Nanobody replacements against an AraC-type domain

Target, an AraC-type arabinose-binding/dimerisation domain-containing protein from the Microgenomates group: MKYKYSAKEAKKINKHGIDLTVYPTNIKSANVVYVSLEKGHFQEFLDKKSWYIYYIIEGKGTFFLNGEKVEVQPTDILAIPPKTRIHYFGKMKMVLTTTPAFNPKNEEHIRFINESEASSK

Starting binder, a 121-residue nanobody: EVQLVESGGGLVQAGGFLRLSCELRGSSFSIDNVAWFRQAPGKEREFVAGMFSSPDYAEFVKGRFTISRDNAKSTVYLQMSSLKPEDTAIYFCARADEGYWFYFPENYKYWGRGTQVTVSS

Predicted starting complex, target first:
């Protein structure tokens, strides 16, 4: 039984302004992903089936959840149900848990976000 | 019955450009969830770019490559620019129907035979 996945096994992905560290756990019930960003996630998206649970490790920022503005700071948790439109700005480090586990077939792209929107917030 | 055919590889000097094509042949399938992987000698296949709900890129791409699609031709493209000797590899296209996080080759069922890209210094 493999319990530990080290960072050298992870894939580093840049996704519309955020940096993801994705581990090959292949667990159906949940994924856990490290997220780091300097300005924002410049895509608005939703997941049709998974909850997105963000724990804020460092920094501060603003999430837009179905258009509702939610400010976050370290030690905050956001628990976002399926079918919620998400985008966010800030300089942050976070842990993202998706439950059930993230499946790209369930992700819906809504629109790209202009970086100037981050500056006006 | 699903067949993926890569083309467009070749020998190019550093700083150069190439466009890879991946044609999907077979009845009744979409070009969703198609990705490009590469394999250098002695290394594992690694994710380069994916055509999911929106384009995703490996961190090492750093804006140099663009994935795109032509639905009428059932073709996915990888436009490569600012090529470096480190980009020398066999490039494969692949399609996934199942799995979690499409950044890992284990989650892809259908693979092309690959096309060689060689970048000379």
């Amino acid at each position: 039984m493999k319990y530990k996945y080290s960072a050298k096994e992870a894939k580093k992905i840049n996704k519309h302004g955020i940096d993801l560290t994705v581990y090959p756990t292949n667990i159906k019930s949940a994924n856990v992903v490290y997220v780091s960003l300097e300005k924002g996630h410049f895509q608005e998206f939703l997941d049709k089936k998974s909850w997105y649970i963000y724990y804020i490790i460092e920094g501060k920022g603003t999430f837009f959840l179905n258009g509702e503005k939610v400010e976050v700071q370290p030690t905050d948790i956001l628990a976002i149900p399926p079918k919620t439109r998400i985008h966010y700005f800030g300089k942050m480090k976070m842990v993202l848990t998706t439950t059930p586990a993230f499946n790209p077939k369930n992700e819906e792209h809504i629109r790209f976000i202009n970086e100037s929107e981050a500056s006006s917030k | 019955e699903v067949q993926l055919v890569e083309s467009g590889g070749g020998l190019v000097q550093a700083g150069g450009f190439l466009r890879l094509s991946c044609e999907l042949r077979g009845s009744s399938f979409s070009i969703d969830n198609v990705a490009w992987f590469r394999q250098a000698p002695g290394k594992e296949r690694e994710f380069v770019a994916g055509m999911f709900s929106s384009p995703d890129y490996a961190e090492f791409v750093k804006g140099r490559f663009t994935i795109s699609r032509d639905n009428a031709k059932s073709t996915v493209y990888l436009q490569m620019s600012s090529l470096k000797p480190e980009d020398t590899a066999i490039y494969f296209c692949a399609r996934a129907d199942e799995g979690y996080w499409f950044y890992f080759p284990e989650n892809y069922k259908y693979w092309g035979r690959g096309t060689q890209v060689t970048v000379s210094s």

The site included the target's strand from K11 to K15, its stretch from V22 to K28, and the region around helical P104 and K105. The binder's CDR2 paired backbone to backbone with the strand, while an aromatic-rich CDR3 reached all three areas. Numbering is sequential along each chain, with no antibody scheme. All structures and effects below were computed, not measured.

1. E59Y/Y103F, applied to the starting nanobody, yielded a far looser predicted binder. In CDR2, E59 had made a backbone hydrogen bond to target K12, and in CDR3, Y103 had rested against target K11, I13 and V22. The variant could not be placed reliably on the target, and neither replacement could be blamed alone. The starting sequence remained the working design.

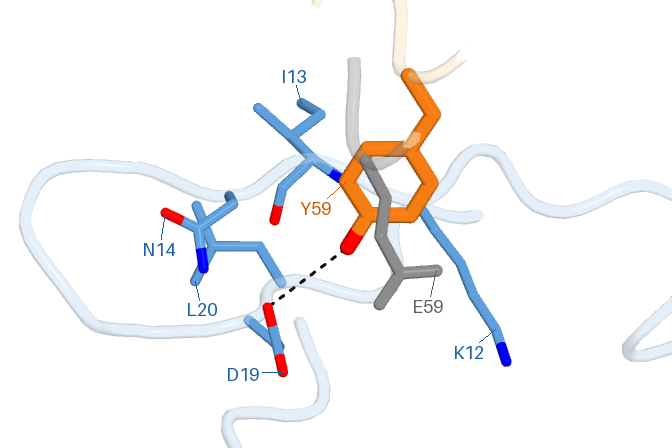
E59Y beside target K12, I13, N14 and D19, with the old side chain gray, the new one orange and target residues blue. Here and below, any dashes link polar atoms that lie close in one sampled model; the text counts only contacts that most of the models share.

2. When E59L was introduced, the modelled complex was tighter. Leucine kept both the backbone bond and the packing with target K12, while removing a negative charge that had sat close to target D19. Relief of that repulsion was the likely benefit, and E59L was carried forward.

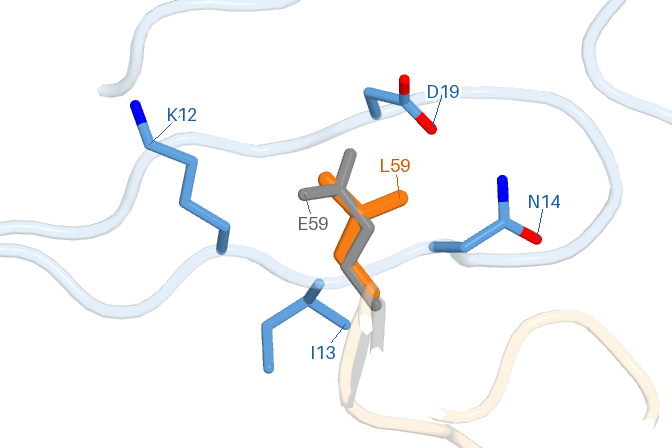
E59L with target K12, I13, N14 and D19.

3. With E98D/F102M in CDR3, binding was expected to increase. The shorter acid at 98 grazed target N103 instead of K105, and the flexible methionine lay against target F102 and P104, where the ring had met P104 and K105. Binder F52 gained contact with target P104, and binder W101 with target T25 and N26, although polar links were lost, including binder D56's salt bridge to target K15. Better packing may have outweighed those losses. Both replacements were kept.

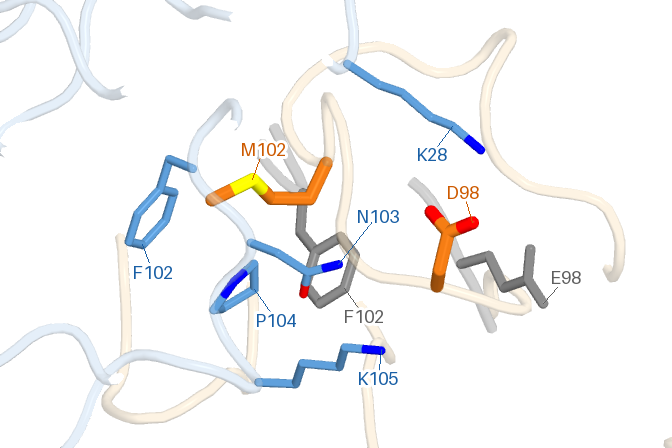
E98D/F102M with target F102, N103, P104 and K105.

4. F52Y/G99N gave a binder predicted to be about equivalent to the working design. Either ring at CDR2 position 52 sat against target P104, and asparagine at CDR3 position 99 made fuller contact with that proline than glycine had. The added polar groups found no hydrogen-bond partners on the target, and the pair was dropped.

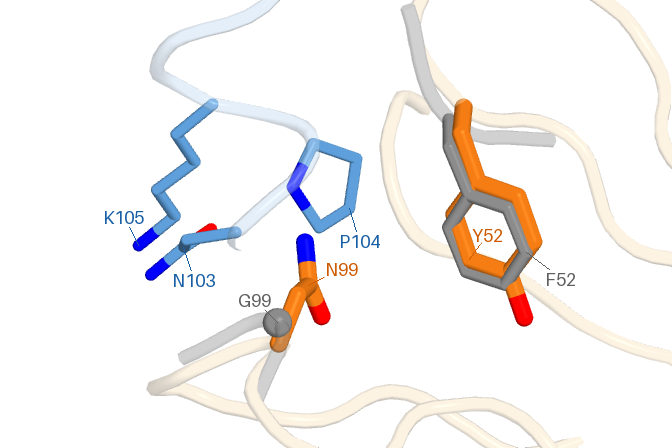
F52Y/G99N near target N103, P104 and K105.

5. When A58M was introduced in CDR2, the computed complex was far weaker. Alanine had only skimmed target K12, I13 and N14, whereas methionine pressed against I13. That extra contact did not explain the loss, though a larger residue may have been awkward between the strand-pairing positions 57 and 59. Alanine stayed.

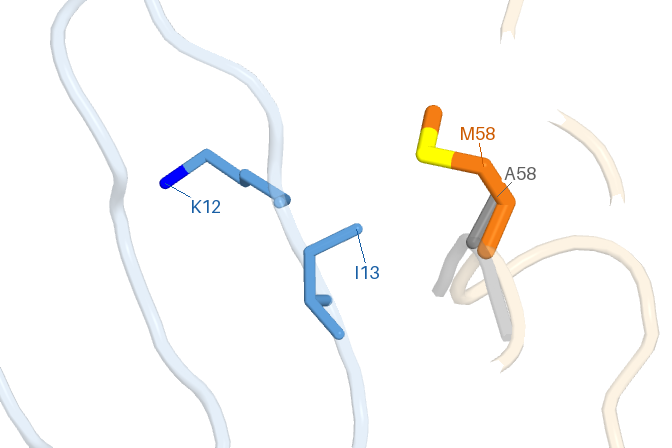
A58M beside target K12 and I13.

6. For I31K/P55A, binding was expected to rise above that of the working design. Neither residue at CDR1 position 31 held a steady contact, and alanine at CDR2 position 55 gave up proline's slight touch on target H16. The contacts offered no explanation for the gain. Both replacements entered the working design.

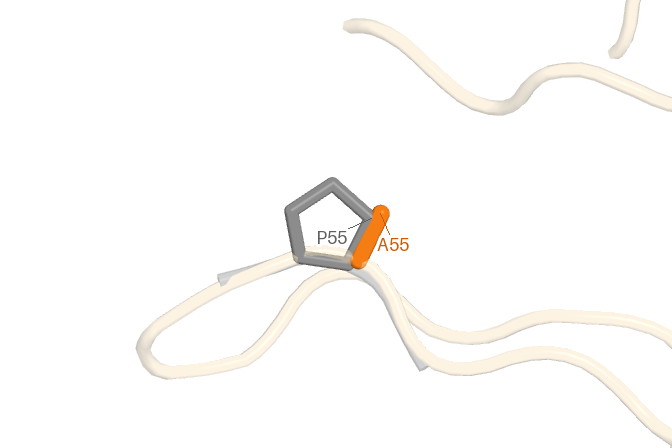
P55A, with no target residue close enough to be drawn.

7. L59E/W101L yielded a looser binder in the prediction and was discarded. Glutamate brought back the like charge near target D19. In CDR3, W101 had by now hydrogen-bonded to the backbone of target Y23 and covered P24 through K28, N31 and A101, while leucine reached only P24 and N26. Step 2 suggested that the charge contributed, leaving leucine's share unknown.

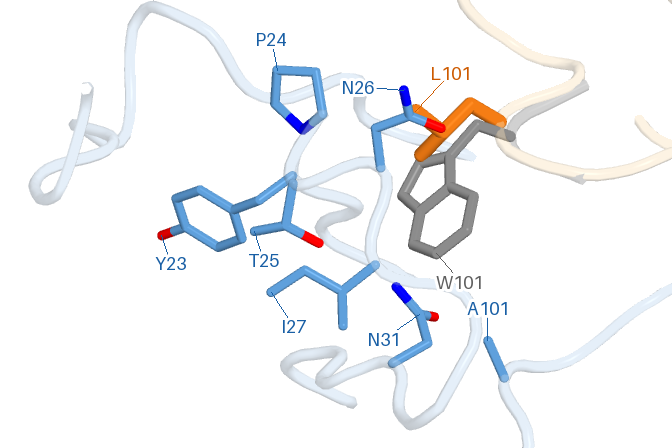
W101L with target Y23 through I27, N31 and A101.

8. With S53T introduced in CDR2, the modelled complex was essentially no different. Serine had contacted target P104 and hydrogen-bonded to E107, and threonine bonded to the backbones of both. It looked like an even exchange between small hydroxyl side chains, and serine was retained.

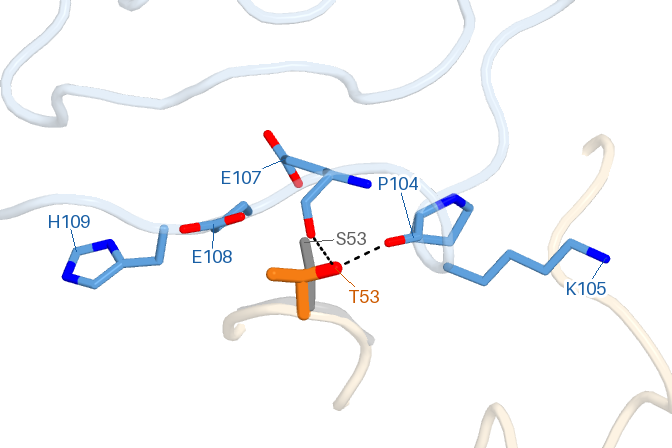
S53T near target P104, K105, E107 and H109.

9. Once L59A was made, binding was expected to stay about level. Alanine preserved the backbone bond and the contact with target K12, which suggested that the gain in step 2 came from losing the acid rather than from leucine's bulk. The working design kept L59.

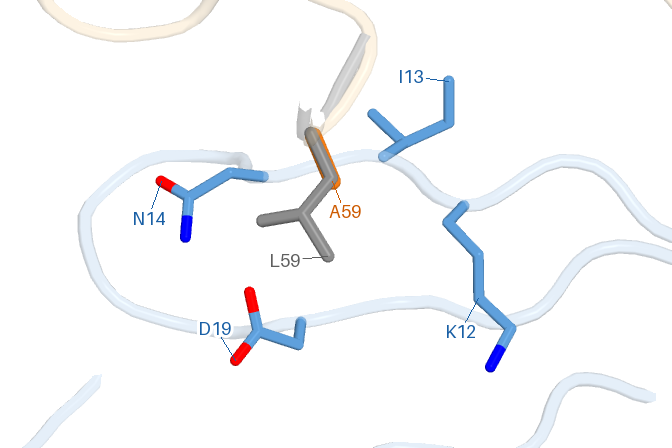
L59A with target K12, I13, N14 and D19.

10. Y57W/F104L produced a far looser predicted binder and was set aside. Binder Y57 had paired its backbone with target N14, and binder F104, in CDR3, had nestled against target K11, V22, Y23 and P24. No dependable binding geometry emerged, so the effects of enlarging one ring and removing the other could not be separated.

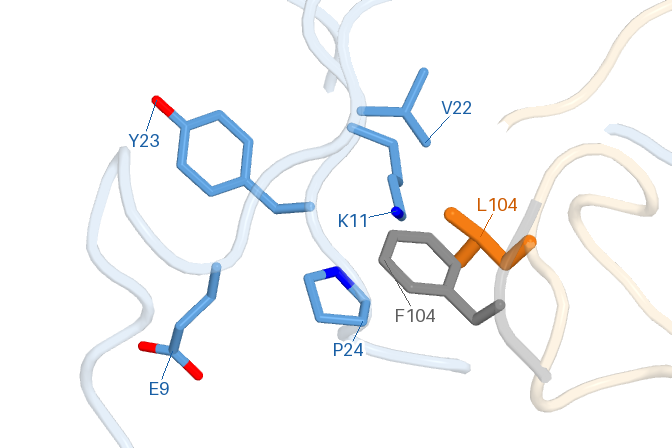
F104L with target E9, K11, V22, Y23 and P24.

11. When Y57H/Y103F was introduced, the predicted complex was much weaker. Yet histidine kept the backbone bond to target N14, and phenylalanine still met target K11, I13 and V22, so the contacts left the loss unexplained. Y103F had also been part of step 1, which cast suspicion on losing the hydroxyl, but it was never tested alone. Both tyrosines stayed.

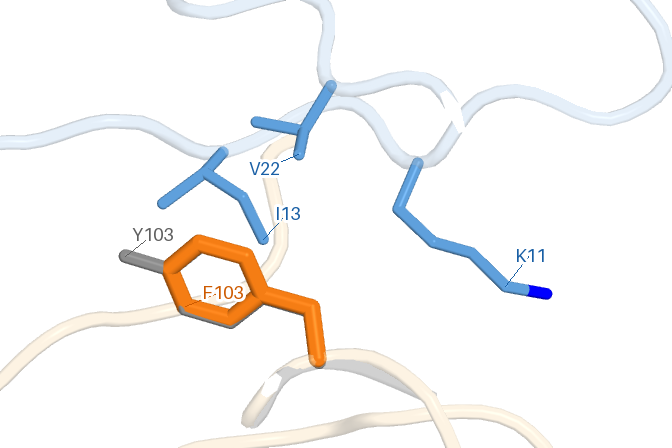
Y103F against target K11, I13 and V22.

12. With W101R, binding was expected to remain roughly level with the working design. Arginine gave up most of tryptophan's broad coverage but hydrogen-bonded to the backbones of target P24 and T25 and lay along N26. Binder D98 and Y100 also gained hydrogen bonds, to target N103 and N26 respectively. Polar contacts apparently made up for lost packing at this loop. W101R was not adopted.

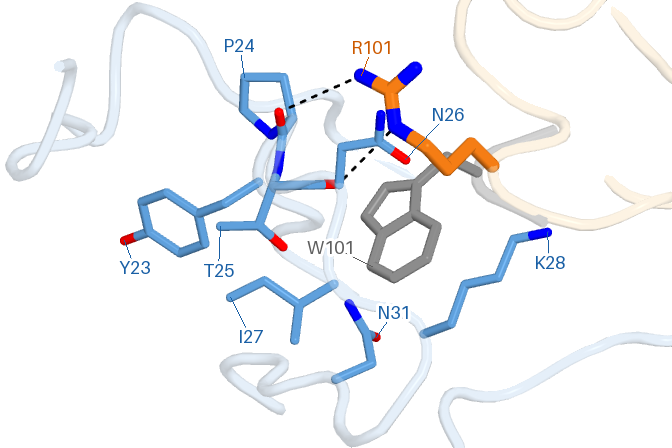
W101R with target Y23 through K28 and N31.

13. F104V, applied alone, yielded a looser modelled binder. The ring had spanned target K11 and V22 through P24, whereas valine only brushed K11, P24 and N26. New polar contacts elsewhere, including a salt bridge from binder D98 to target K28, did not compensate. Valine was probably too short for this patch, and F104 was retained.

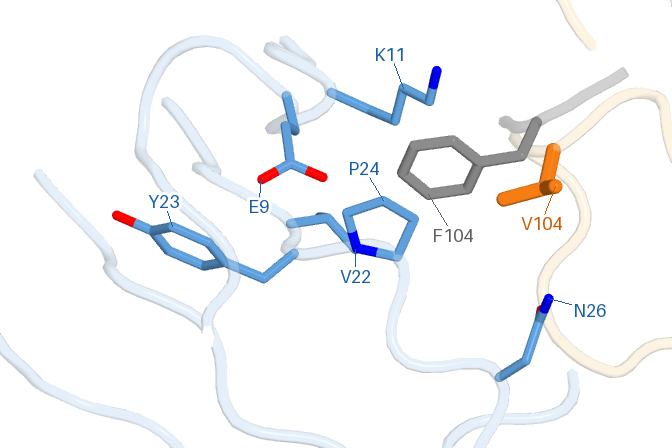
F104V with target K11, V22, Y23, P24 and N26.

14. When Y103R was introduced, the computed complex was far weaker, with no trustworthy placement of the binder. Tyrosine had covered the hydrophobic target residues I13 and V22, next to K11. Arginine plausibly suited that surface poorly, removing a ring and bringing a positive charge toward a lysine. The working design was unchanged.

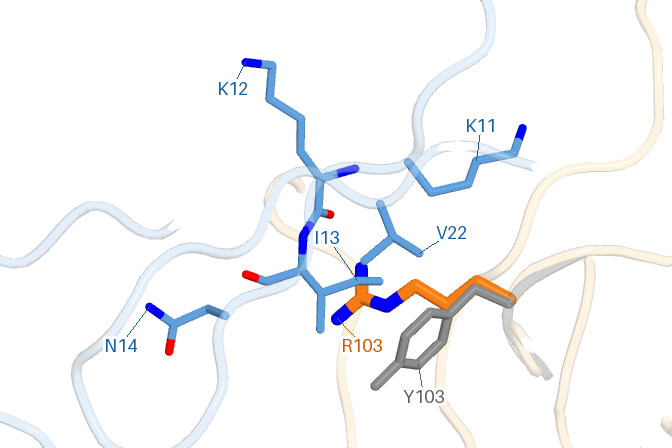
Y103R laid onto the earlier design's pose, with target K11 through N14 and V22.

15. For A58N/Y100N, binding was expected to decrease. Asparagine at 58 made only the same faint contact with target K12 and I13 as alanine. In CDR3, Y100 had lain across target K28, A101, F102 and N103, and asparagine traded all that for a hydrogen bond to the backbone of target I27. Lost aromatic packing was a plausible cause, although position 58 had already proved sensitive. Neither replacement was kept.

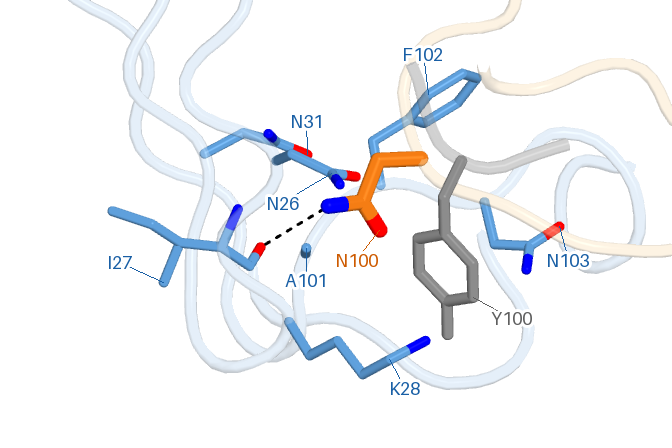
Y100N with target I27, K28, A101, F102 and N103.

16. N33V/W101M yielded a tighter predicted binder. In CDR1, valine settled against target P104 and K105, where asparagine had hardly reached P104. Methionine at 101 retained only target P24 and N26 from tryptophan's footprint. Binder K31 and F52 gained contacts with target K105 and the salt bridge from binder D56 to target K15 returned, while binder S53 and S54 lost hydrogen bonds. Nonpolar contact with the proline and the lysine's carbon chain may have helped, but neither replacement was isolated. Both were carried forward.

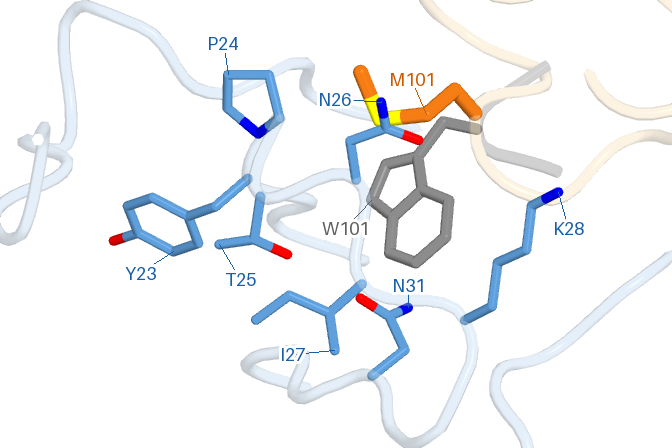
W101M with target Y23 through K28 and N31.

17. With F52K/A58L introduced, the modelled complex was far weaker, and the binder shifted on the target. Lysine at 52 lost the ring's contact with target P104 and remained beside the like-charged K105, while leucine at 58 found no lasting contact. Binder V33 also left target P104, and binder D56 lost its salt bridge. Either replacement could have been responsible, and both were dropped.

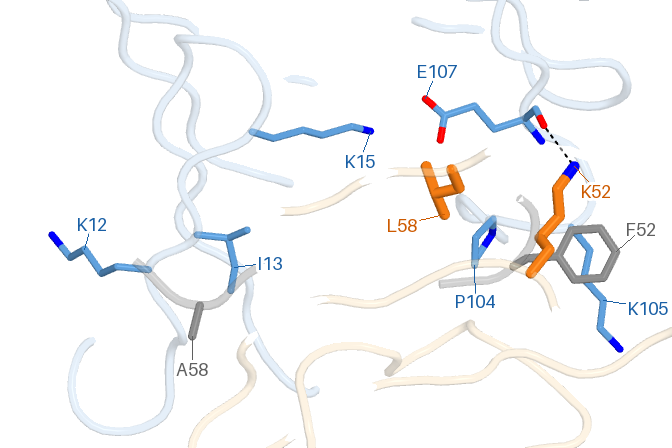
F52K/A58L with target K12, I13, K15, P104 and K105.

18. Once L59F/G99K was made, binding was expected to fall sharply. Phenylalanine kept the backbone bond to target K12 and extended to D19. Lysine at 99 lost the backbone hydrogen bond that glycine had made to target N103, and binder M101 slipped off target P24. A disturbed CDR3 was one possible cause and an aromatic ring at 59, as in step 1, was another. The pair was not adopted.

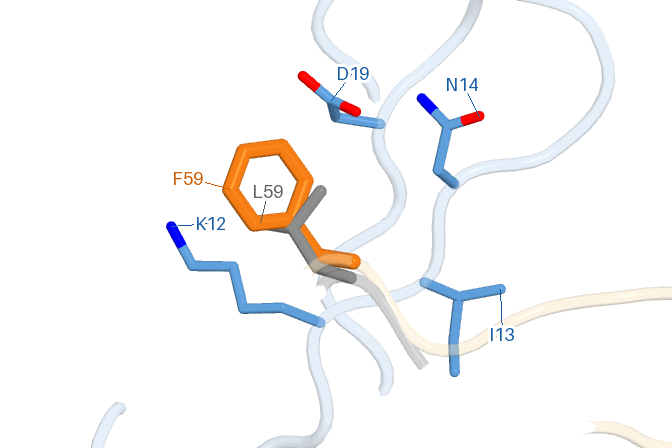
L59F with target K12, I13, N14 and D19.

The best design overall came from step 16 and carried I31K/N33V/P55A/E59L/E98D/W101M/F102M. It was predicted to bind far better than the start, with a confidently modelled interface.

Final sequence: EVQLVESGGGLVQAGGFLRLSCELRGSSFSKDVVAWFRQAPGKEREFVAGMFSSADYALFVKGRFTISRDNAKSTVYLQMSSLKPEDTAIYFCARADDGYMMYFPENYKYWGRGTQVTVSS

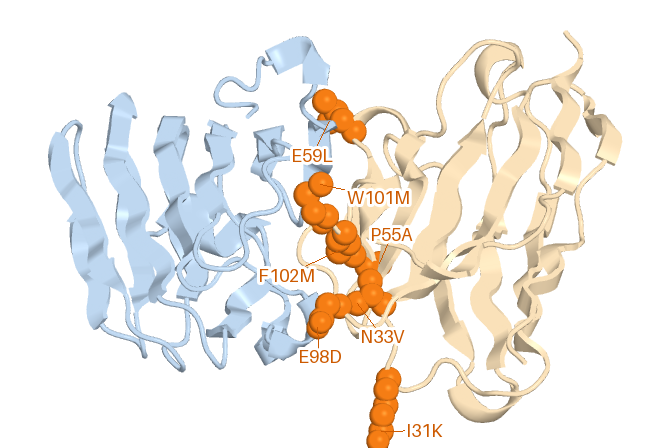
The whole final complex, with the target pale blue, the binder pale orange and side chains that differ from the start as orange spheres.

For this target, the predictions favored aromatic binder residues Y103 and F104 over the surface formed by target K11, I13 and V22 through P24, with framework F47 also against target I13. Along the target's strand, they favored backbone pairing through binder Y57 and position 59, an uncharged leucine or alanine at 59 near target D19, and a small alanine at 58, with binder D56 facing target K15. Around target P104, the preferred design placed nonpolar V33, F52 and M102, while its D98, G99 and Y100 engaged target N103. Binder position 101 was more permissive, accommodating tryptophan, arginine or, alongside V33, methionine.

The clearest things to avoid, by prediction, were glutamate at 59, methionine at 58, arginine at 103 and valine at 104. Aromatics at 59, lysine at 52 or 99, other larger residues at 58 and other replacements of Y57, Y100, Y103 or F104 also looked unfavorable, but that evidence came only from paired changes.